A minibinder against a phage tail assembly protein from Oligoflexus sp.

The binder covers a mostly helical surface of the target, a phage tail assembly protein from Oligoflexus sp., or possibly one domain of it. Nonpolar side chains lie in the middle of this surface, with charged residues around them and a polar loop to one side. All structures and binding outcomes described here come from computation, and none has been measured.

Target sequence: MEIKLKWPFEHEGTRYESIKVPDYIQVGHRRIYAKSKDLEKEDAGITLCAALCEIPEAAFDRLSLDDFEKLTGAVRDLFNSAGQKKQKSQPKKETSRGS

Starting binder, 94 residues: MSSKERVTEILKRLLRRGFRKLDKKDDKGVSADELEKFKKRGTRTMKREFSKVINSSDVSKEEAKELRKLARVFVNFFEIVVFIRIIERREEEQ

Structure prediction before any mutation:
């Protein structure tokens, strides 16, 4: 999905007017977990979001707070949606053996 | 250091404490279900602590509005990081 920026910006010759957020979690996103264990605490969120969106971390410093809140909220919702799928939406159906 | 900057540093400290608690549980090898419970309780606690710090501060109304946005970003960061740990733990349990 694409998140349209309220405050577009330029960084190193690239103009950012929207940021793509992945539609689903992929195997490559496991490297985000490894990075989060090694990170300084408040930087972990920035590094994870930048890696997920394949955007330079320095470009994230240019985001307005409004856009940053919107983007990080979309990333959070992506992960919450993935968790809902694994749990099955209804208790009546019997789930797979994976969880 | 301004009042806004001081409050920002306190919010960062609270976020760091949340991540340290996550690392402790992860190191103990707690289950993915326990991490789910930790995420839920930790998110609720963090939201409450952020509001408390901002509301008790002497920052301007405009600054408080910005700090509340930052607090919501920090809650998003916390949930994202914990959820990634939950996914990795569930795969390990298989």
């Amino acid at each position: 999905m694409e998140i349209k920026l309220k405050w577009p910006f330029e960084h190193e010759g690239t103009r950012y007017e929207s940021i793509k957020v992945p539609d689903y979690i992929q195997v490559g996103h496991r490297r985000i977990y490894a990075k989060s264990k090694d990170l300084e605490k408040e930087d972990a969120g920035i590094t994870l979001c930048a890696a997920l969106c394949e955007i330079p971390e320095a470009a994230f410093d240019r985001l307005s707070l409004d856009d940053f809140e919107k983007l990080t909220g979309a990333v959070r919702d992506l992960f919450n949606s993935a968790g809902q799928k694994k749990q099955k939406s209804q208790p009546k159906k019997e789930t797979s053996r994976g969880s | 250091m301004s009042s806004k900057e001081r409050v920002t540093e306190i919010l960062k400290r609270l976020l760091r404490r949340g991540f340290r608690k996550l690392d402790k549980k992860d190191d103990k090898g707690v289950s993915a279900d326990e991490l789910e419970k930790f995420k839920k309780r930790g998110t609720r606690t963090m939201k409450r602590e952020f509001s408390k710090v901002i509301n008790s501060s002497d920052v301007s109304k405009e600054e408080a509005k910005e700090l509340r946005k930052l607090a919501r970003v920090f809650v998003n960061f916390f949930e994202i990081v914990v959820f990634i740990r939950i996914i990795e733990r569930r795969e390990e349990e298989q």

Binder helix 3 makes most of the initial contacts, running from target L65, D66 and E69, past G45, L48 and F79, to Y33 and R30. Helix 1 meets the target loop at K41 and E42. Each mutant is built on the best design so far and compared with it.

Applied to the starting design, R16M/F77M is predicted to be about neutral for binding. Binder helix 1 loses the salt bridge from R16 to target E42. On helix 3, M77 keeps target G45 and T72 but exchanges I46 and F68 for C49, suggesting that a flexible nonpolar chain can stand in for the ring. Neither replacement is kept.

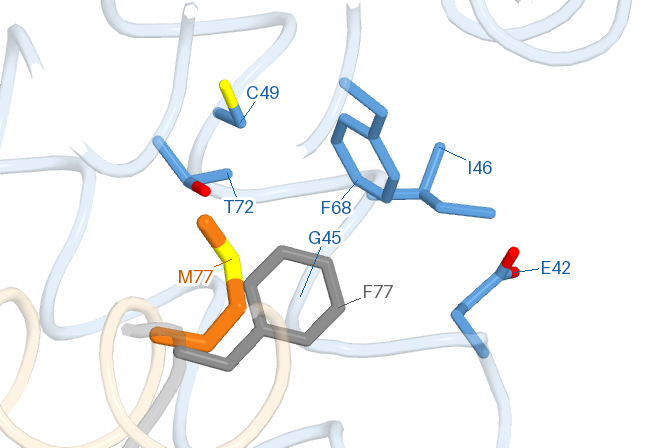
F77M near target G45, I46, C49, F68 and T72, with the old side chain gray, the new one orange and target residues blue. Here and below, any dashes link polar atoms that lie close in one sampled model; some don't hold up in repeat predictions, and the text doesn't count them.

With N76S/I87L, the binder is expected to hold the target less firmly. Binder N76 hydrogen-bonds to target T72 and R76, whereas the shorter serine touches both without bonding, a plausible cost in the middle of helix 3. Binder position 87 also gives up a faint contact with target F79. The starting design stands.

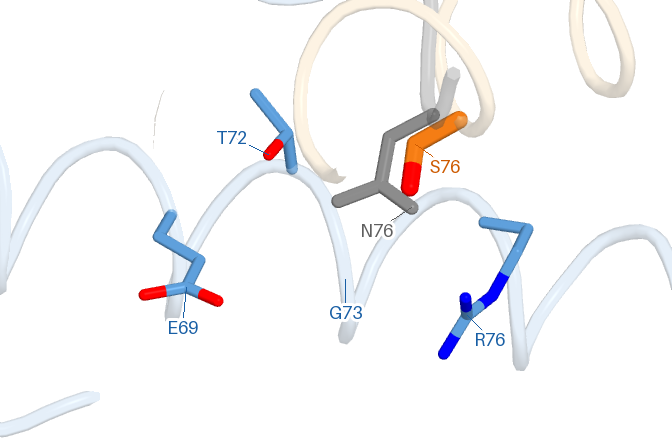
N76S with target E69, T72, G73 and R76.

F19L/D33A is predicted to leave affinity roughly unchanged. Leucine at binder position 19 lies against target K41 as phenylalanine does, so this contact seems not to need a ring. Position 33, on binder helix 2, has no lasting hold on the target in either form. The pair is not adopted.

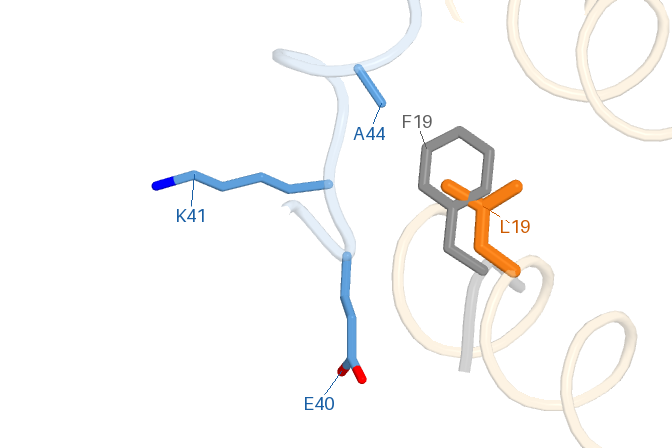
F19L with target E40, K41 and A44.

The modelled effect of K69R/I80T is to weaken binding. Binder R69 keeps the salt bridge to target D66 and adds one to E69. However, binder I80 spans target V75, R76 and F79, and the smaller, more polar threonine reaches only F79. In this setting the lost nonpolar contact may outweigh the added charge pairing, and the mutant is dropped.

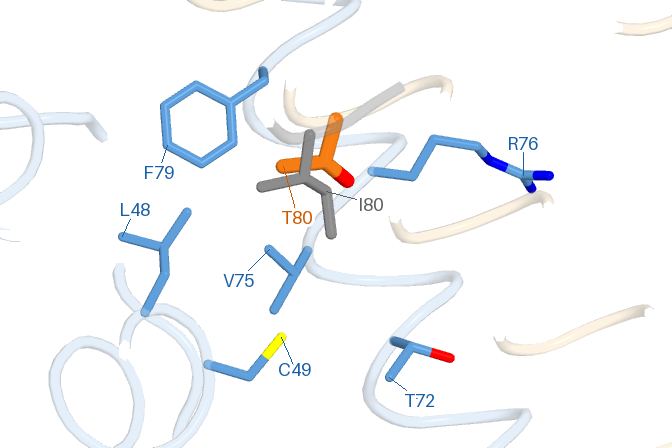
I80T with target L48, V75, R76 and F79.

With D23Q/F83Q introduced, predicted affinity rises. Binder Q83 stays against target F79 and trades A82 and G83 for N80, a polar neighbor that may suit an amide. Binder Q23 only grazes target K37. Elsewhere, binder K39 gains a hydrogen bond to target N80, and binder L70 meets target L65. The credit cannot be divided, and both replacements enter the new best design so far.

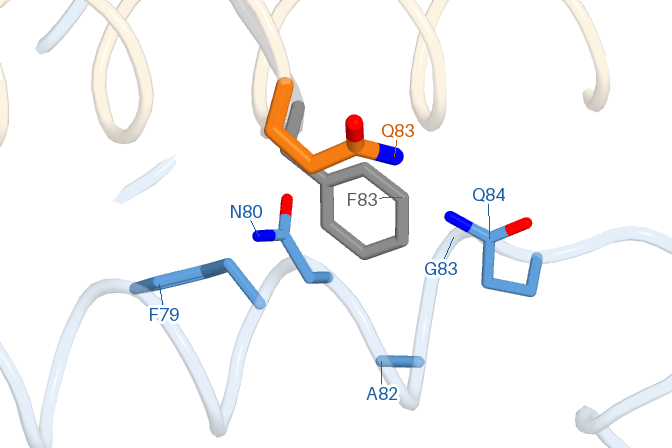
F83Q with target F79, N80, A82 and G83.

If the binder then acquires F19L/E79Q, the complex is expected to be more stable. Binder L19 shifts from target K41 to E40, and binder I84 picks up target S36. Binder Q79 still rests against target R76 but forms no salt bridge, so that bridge appears dispensable. F19L was neutral with a different partner in an earlier background, which does not establish which replacement helps here. Both are carried forward.

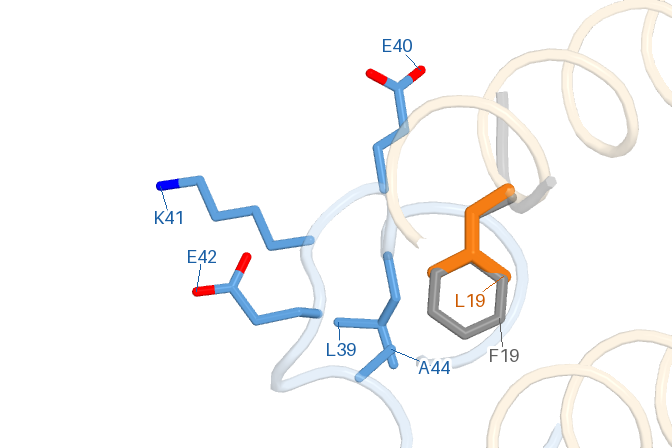
F19L with the target loop from L39 to E42, and A44.

Applied to this design, Q23K/I80L/V81Q/E92T disfavors binding in the prediction. Binder L80 reaches target L48 in place of R76, while binder I84 loses L48 and S36. Binder Q81 puts an amide near the nonpolar target A44 and L48 without settling against them, which may be unfavorable. Binder K23 meets target L39, and T92 stays clear of the target. The mutant is discarded.

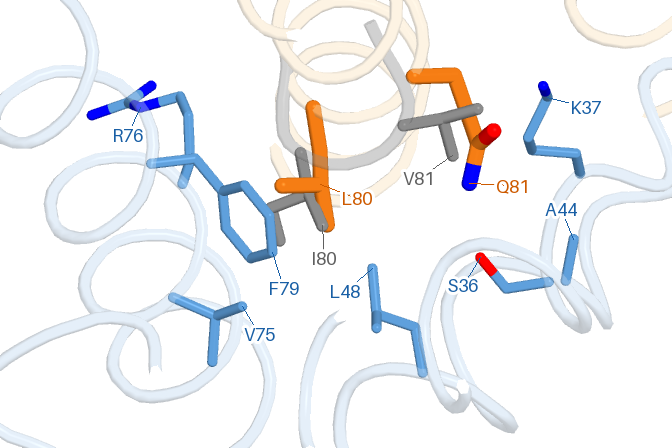
I80L and V81Q with target S36, A44, L48, V75 and F79.

With F77A/E88G, the modelled binder grips the target less firmly. Binder F77 covers target G45, I46, F68 and T72, but alanine only brushes G45. A target glycine leaves room for a partner's side chain, and a methyl group probably fills too little of it. Binder G88 also loses target Y33 and may loosen helix 3. Neither is retained.

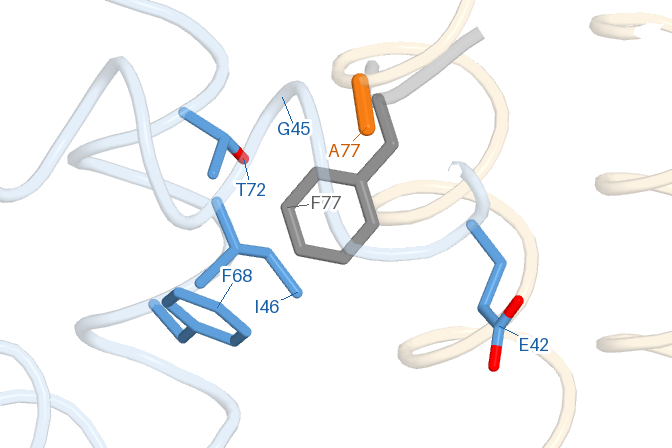
F77A with target G45, I46, F68 and T72.

K12L/I84V is predicted to reduce affinity. Binder L12 touches target E42 as the lysine does. Binder V84, one carbon smaller than isoleucine, keeps target Y33 and F79 but no longer reaches S36 or L48, and neighboring binder R85 loses target K37. Poorer filling around position 84 is a likely cause, and the pair is set aside.

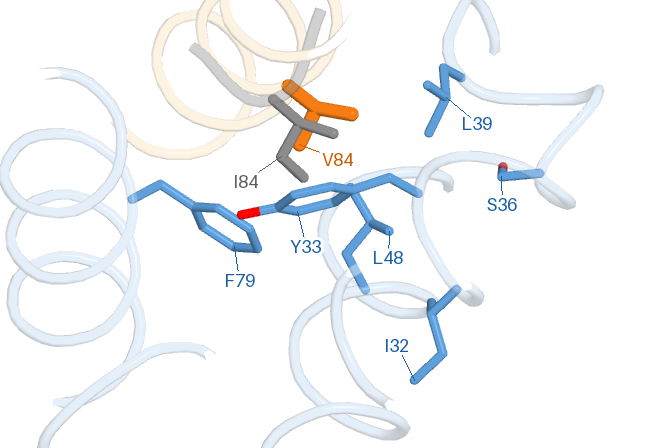
I84V with target Y33, S36, L48 and F79.

The computed effect of K12A/R72K is weaker binding. Binder A12 still touches target E42, and binder K72 preserves the salt bridge to target E69. Farther away, binder I87 loses target Y33, while other small contacts form. The contacts do not clearly explain the decline, and the best design so far is unchanged.

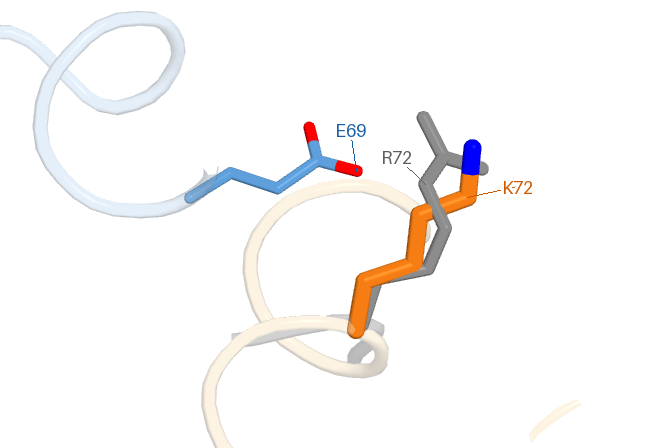
R72K with target E69.

With R20K/I84H in place, predicted affinity falls. Binder K20 sits closer against target E40, but binder H84 retains only target Y33 and F79, losing S36 and L48. The flat, polar imidazole may fit this largely nonpolar spot poorly. Binder R85 and I87 also lose contacts, and the mutant is not kept.

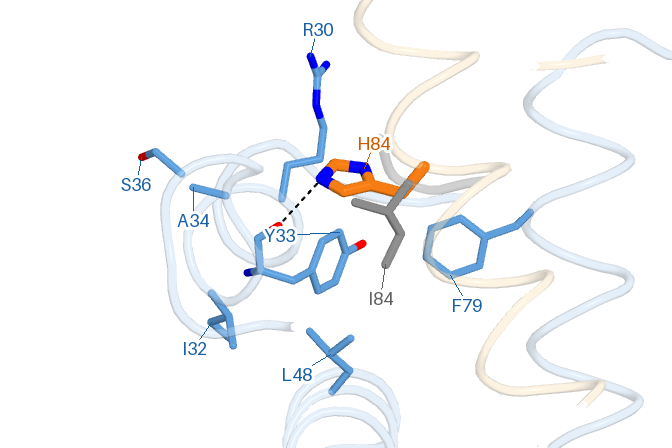
I84H with target Y33, S36, L48 and F79.

If the binder takes on Q23L/R72L, the complex is expected to be less stable. Binder L23 gains contact with target L39 and E40. Binder L72 remains beside target E69 but cannot pair with its charge, and binder I84 slips away from target S36 and L48. Either loss could contribute, and both replacements are dropped.

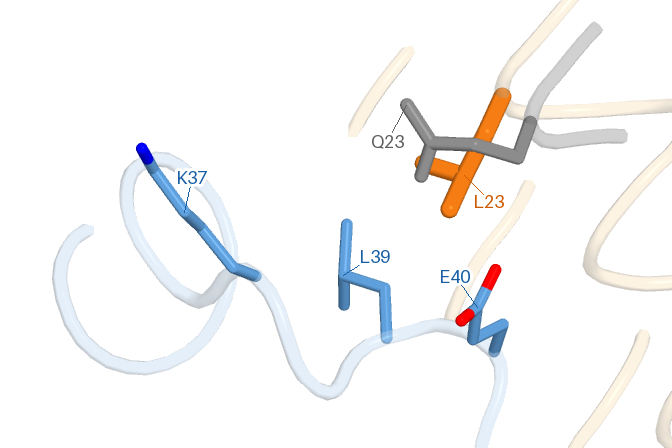
Q23L with target K37, L39 and E40.

K12R/R16F/I80W/I87V is predicted to disfavor binding strongly. The mutant has no reliable placement on the target, so its contacts cannot be read. Phenylalanine cannot make the salt bridge from binder R16 to target E42, and tryptophan may be too bulky for the space binder I80 occupies by target V75, R76 and F79. These remain conjectures, and nothing is carried forward.

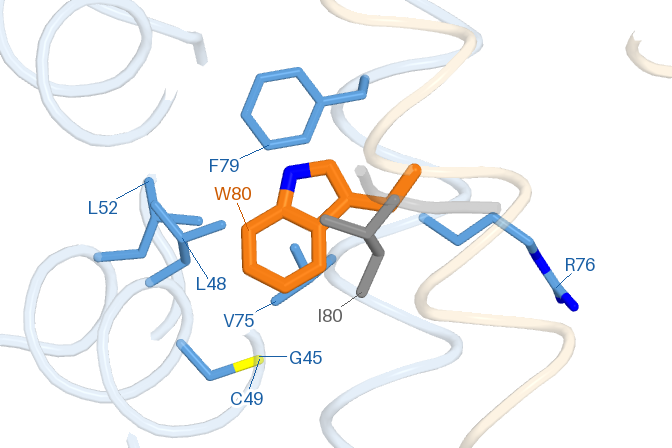
I80W with target L48, V75, R76 and F79.

With L70P/I84L, the binder is expected to hold the target far less firmly. Binder P70 nearly loses target L65, and because proline lacks a backbone amide hydrogen, it probably disturbs helix 3. Binder L84 misses target S36 and L48 despite matching isoleucine in size, which suggests that branching matters there. The pair is discarded.

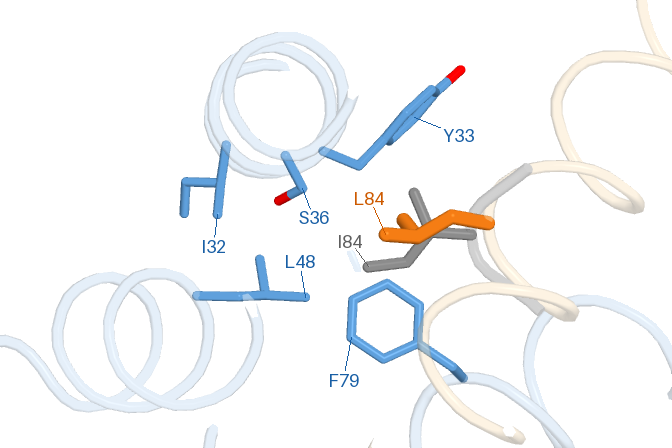
I84L with target Y33, S36, L48 and F79.

K12H/L15I/K69E/R85P is predicted to lower affinity sharply. Binder E69 puts a negative charge beside target D66, where lysine forms a salt bridge. Binder P85 gives up the arginine's hydrogen bonds to target S36 and its contact with K37, and may distort helix 3. On binder helix 1, H12 gains a hydrogen bond to target E42 while I15 loses that residue. Repulsion and proline are both plausible causes, and the mutant is dropped.

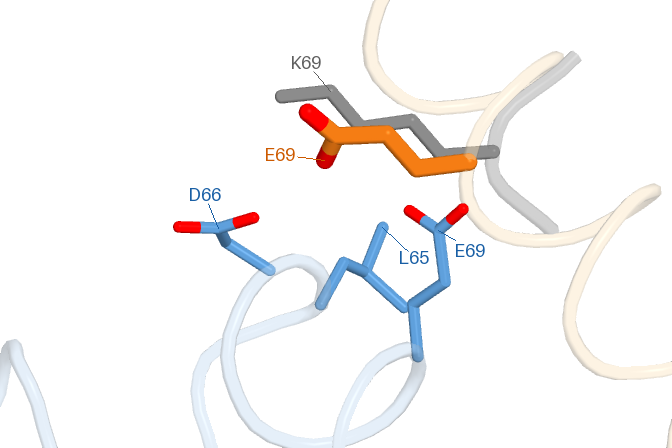
K69E with target L65, D66 and E69.

The predicted effect of E66D/R85E is to weaken binding. Binder position 66 only skims target L65 in either form. Binder E85 forms a salt bridge with target K37 but loses the hydrogen bonds to the side chain and backbone of target S36. The new charge pair apparently fails to offset this and the looser contacts of binder helix 1. Neither replacement is adopted.

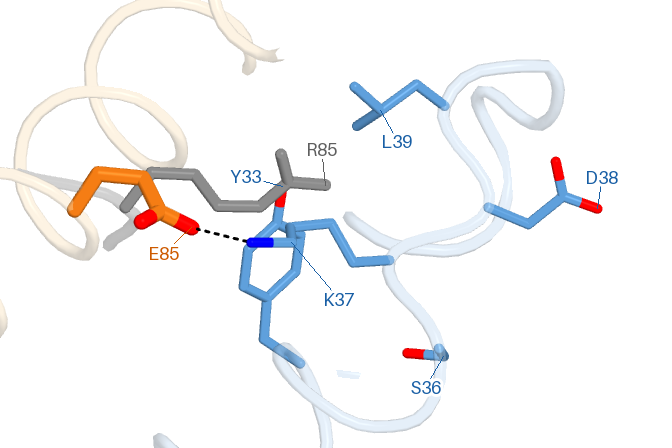
R85E with target Y33, S36 and K37.

With I84A/R85I/E88N/R90H introduced, computed affinity declines. Binder A84 falls short of target S36 and L48, and binder I85 turns to target Y33 with no means of hydrogen-bonding to S36 through its side chain. Binder N88 leaves Y33, and position 90 remains off the target. This stretch of helix 3 seems less well anchored, and the mutant is set aside.

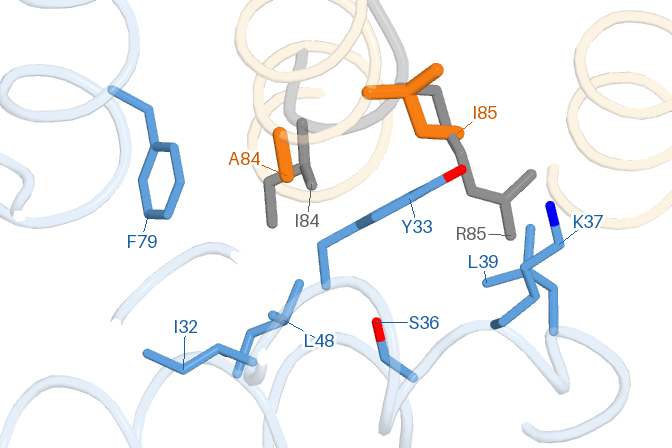
I84A and R85I with target Y33, S36, K37, L48 and F79.

If the binder acquires D33K/L70F/F77H/R90K, the modelled complex is less stable. Binder H77 hydrogen-bonds to the backbone of target E42 and G45 but abandons I46, F68 and T72. Binder F70 keeps target L65, binder K90 bonds to the backbone of target G83, and binder K33 makes no lasting contact. The new polar bonds may not repay the nonpolar cover lost at position 77. None of these is kept.

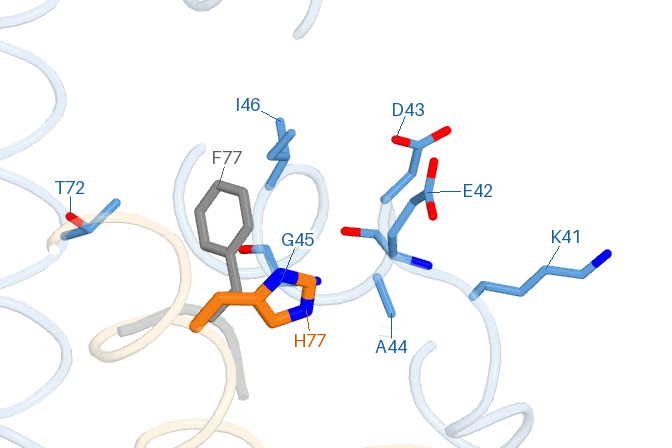
F77H with target E42, G45, I46 and T72.

Applied to the best design so far, L15Y/F77L/I80T/V81F is predicted to favor binding. Binder V81 only grazes target S36, A44 and L48, whereas F81 lies against all of them as well as L39 and G45. Its neighbors retreat, with binder L77 keeping target G45 and T72, and binder T80 only target F79. Binder Y15 loses target E42, while binder L19 and L22 gather on target L39. The new ring may compensate for the smaller side chains, which would explain why I80T appears here and in a weaker mutant, but no replacement is isolated. All are carried forward.

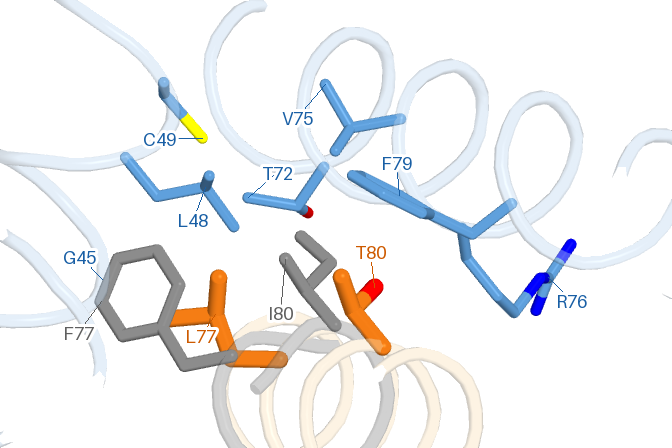
I80T and F77L with target G45, L48, T72, V75 and F79.

This mutant is the best overall and is predicted to bind far better than the start, with a confidently modelled interface. It carries L15Y/F19L/D23Q/F77L/E79Q/I80T/V81F/F83Q.

Final binder: MSSKERVTEILKRLYRRGLRKLQKKDDKGVSADELEKFKKRGTRTMKREFSKVINSSDVSKEEAKELRKLARVFVNLFQTFVQIRIIERREEEQ

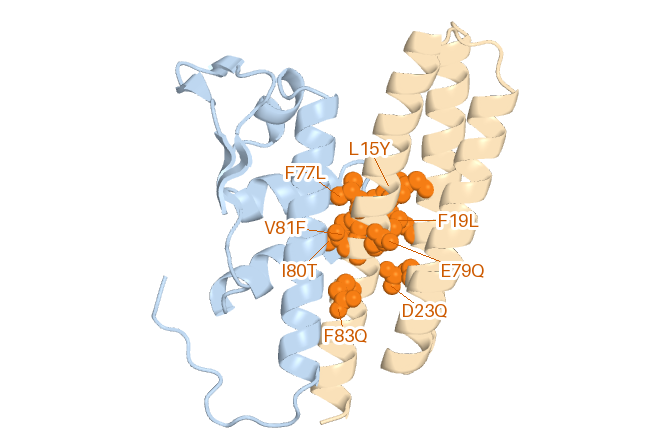
The final complex, with the target pale blue, the binder pale orange and side chains that differ from the start as orange spheres.

The predictions favor an unbroken helix 3 that fills the target's nonpolar center. Binder positions 77, 80 and 81 appear to share this task. Position 77 suits a sizeable nonpolar side chain over target G45 and T72, and phenylalanine at 81 covers target L39, A44, G45 and L48. Threonine at 80 is favored only in the combination that includes that ring. Isoleucine is preferred at binder 84, beside target F79, since every mutant replacing it is predicted to be weaker, although each carries other changes.

Around this center, the predictions favor binder N76 for hydrogen bonds to target T72 and R76, and positive charges at binder 69 and 72 facing target D66 and E69. They also favor keeping binder R85 near target S36 and K37, accept glutamine at binder 79 and 83, and place binder L19 and L22 against target L39. The features to avoid, judging from mutants with several replacements, are proline in helix 3, a negative charge opposite target D66, alanine or histidine at binder 77, and possibly tryptophan at binder 80. An added salt bridge or hydrogen bond does not by itself ensure better predicted binding.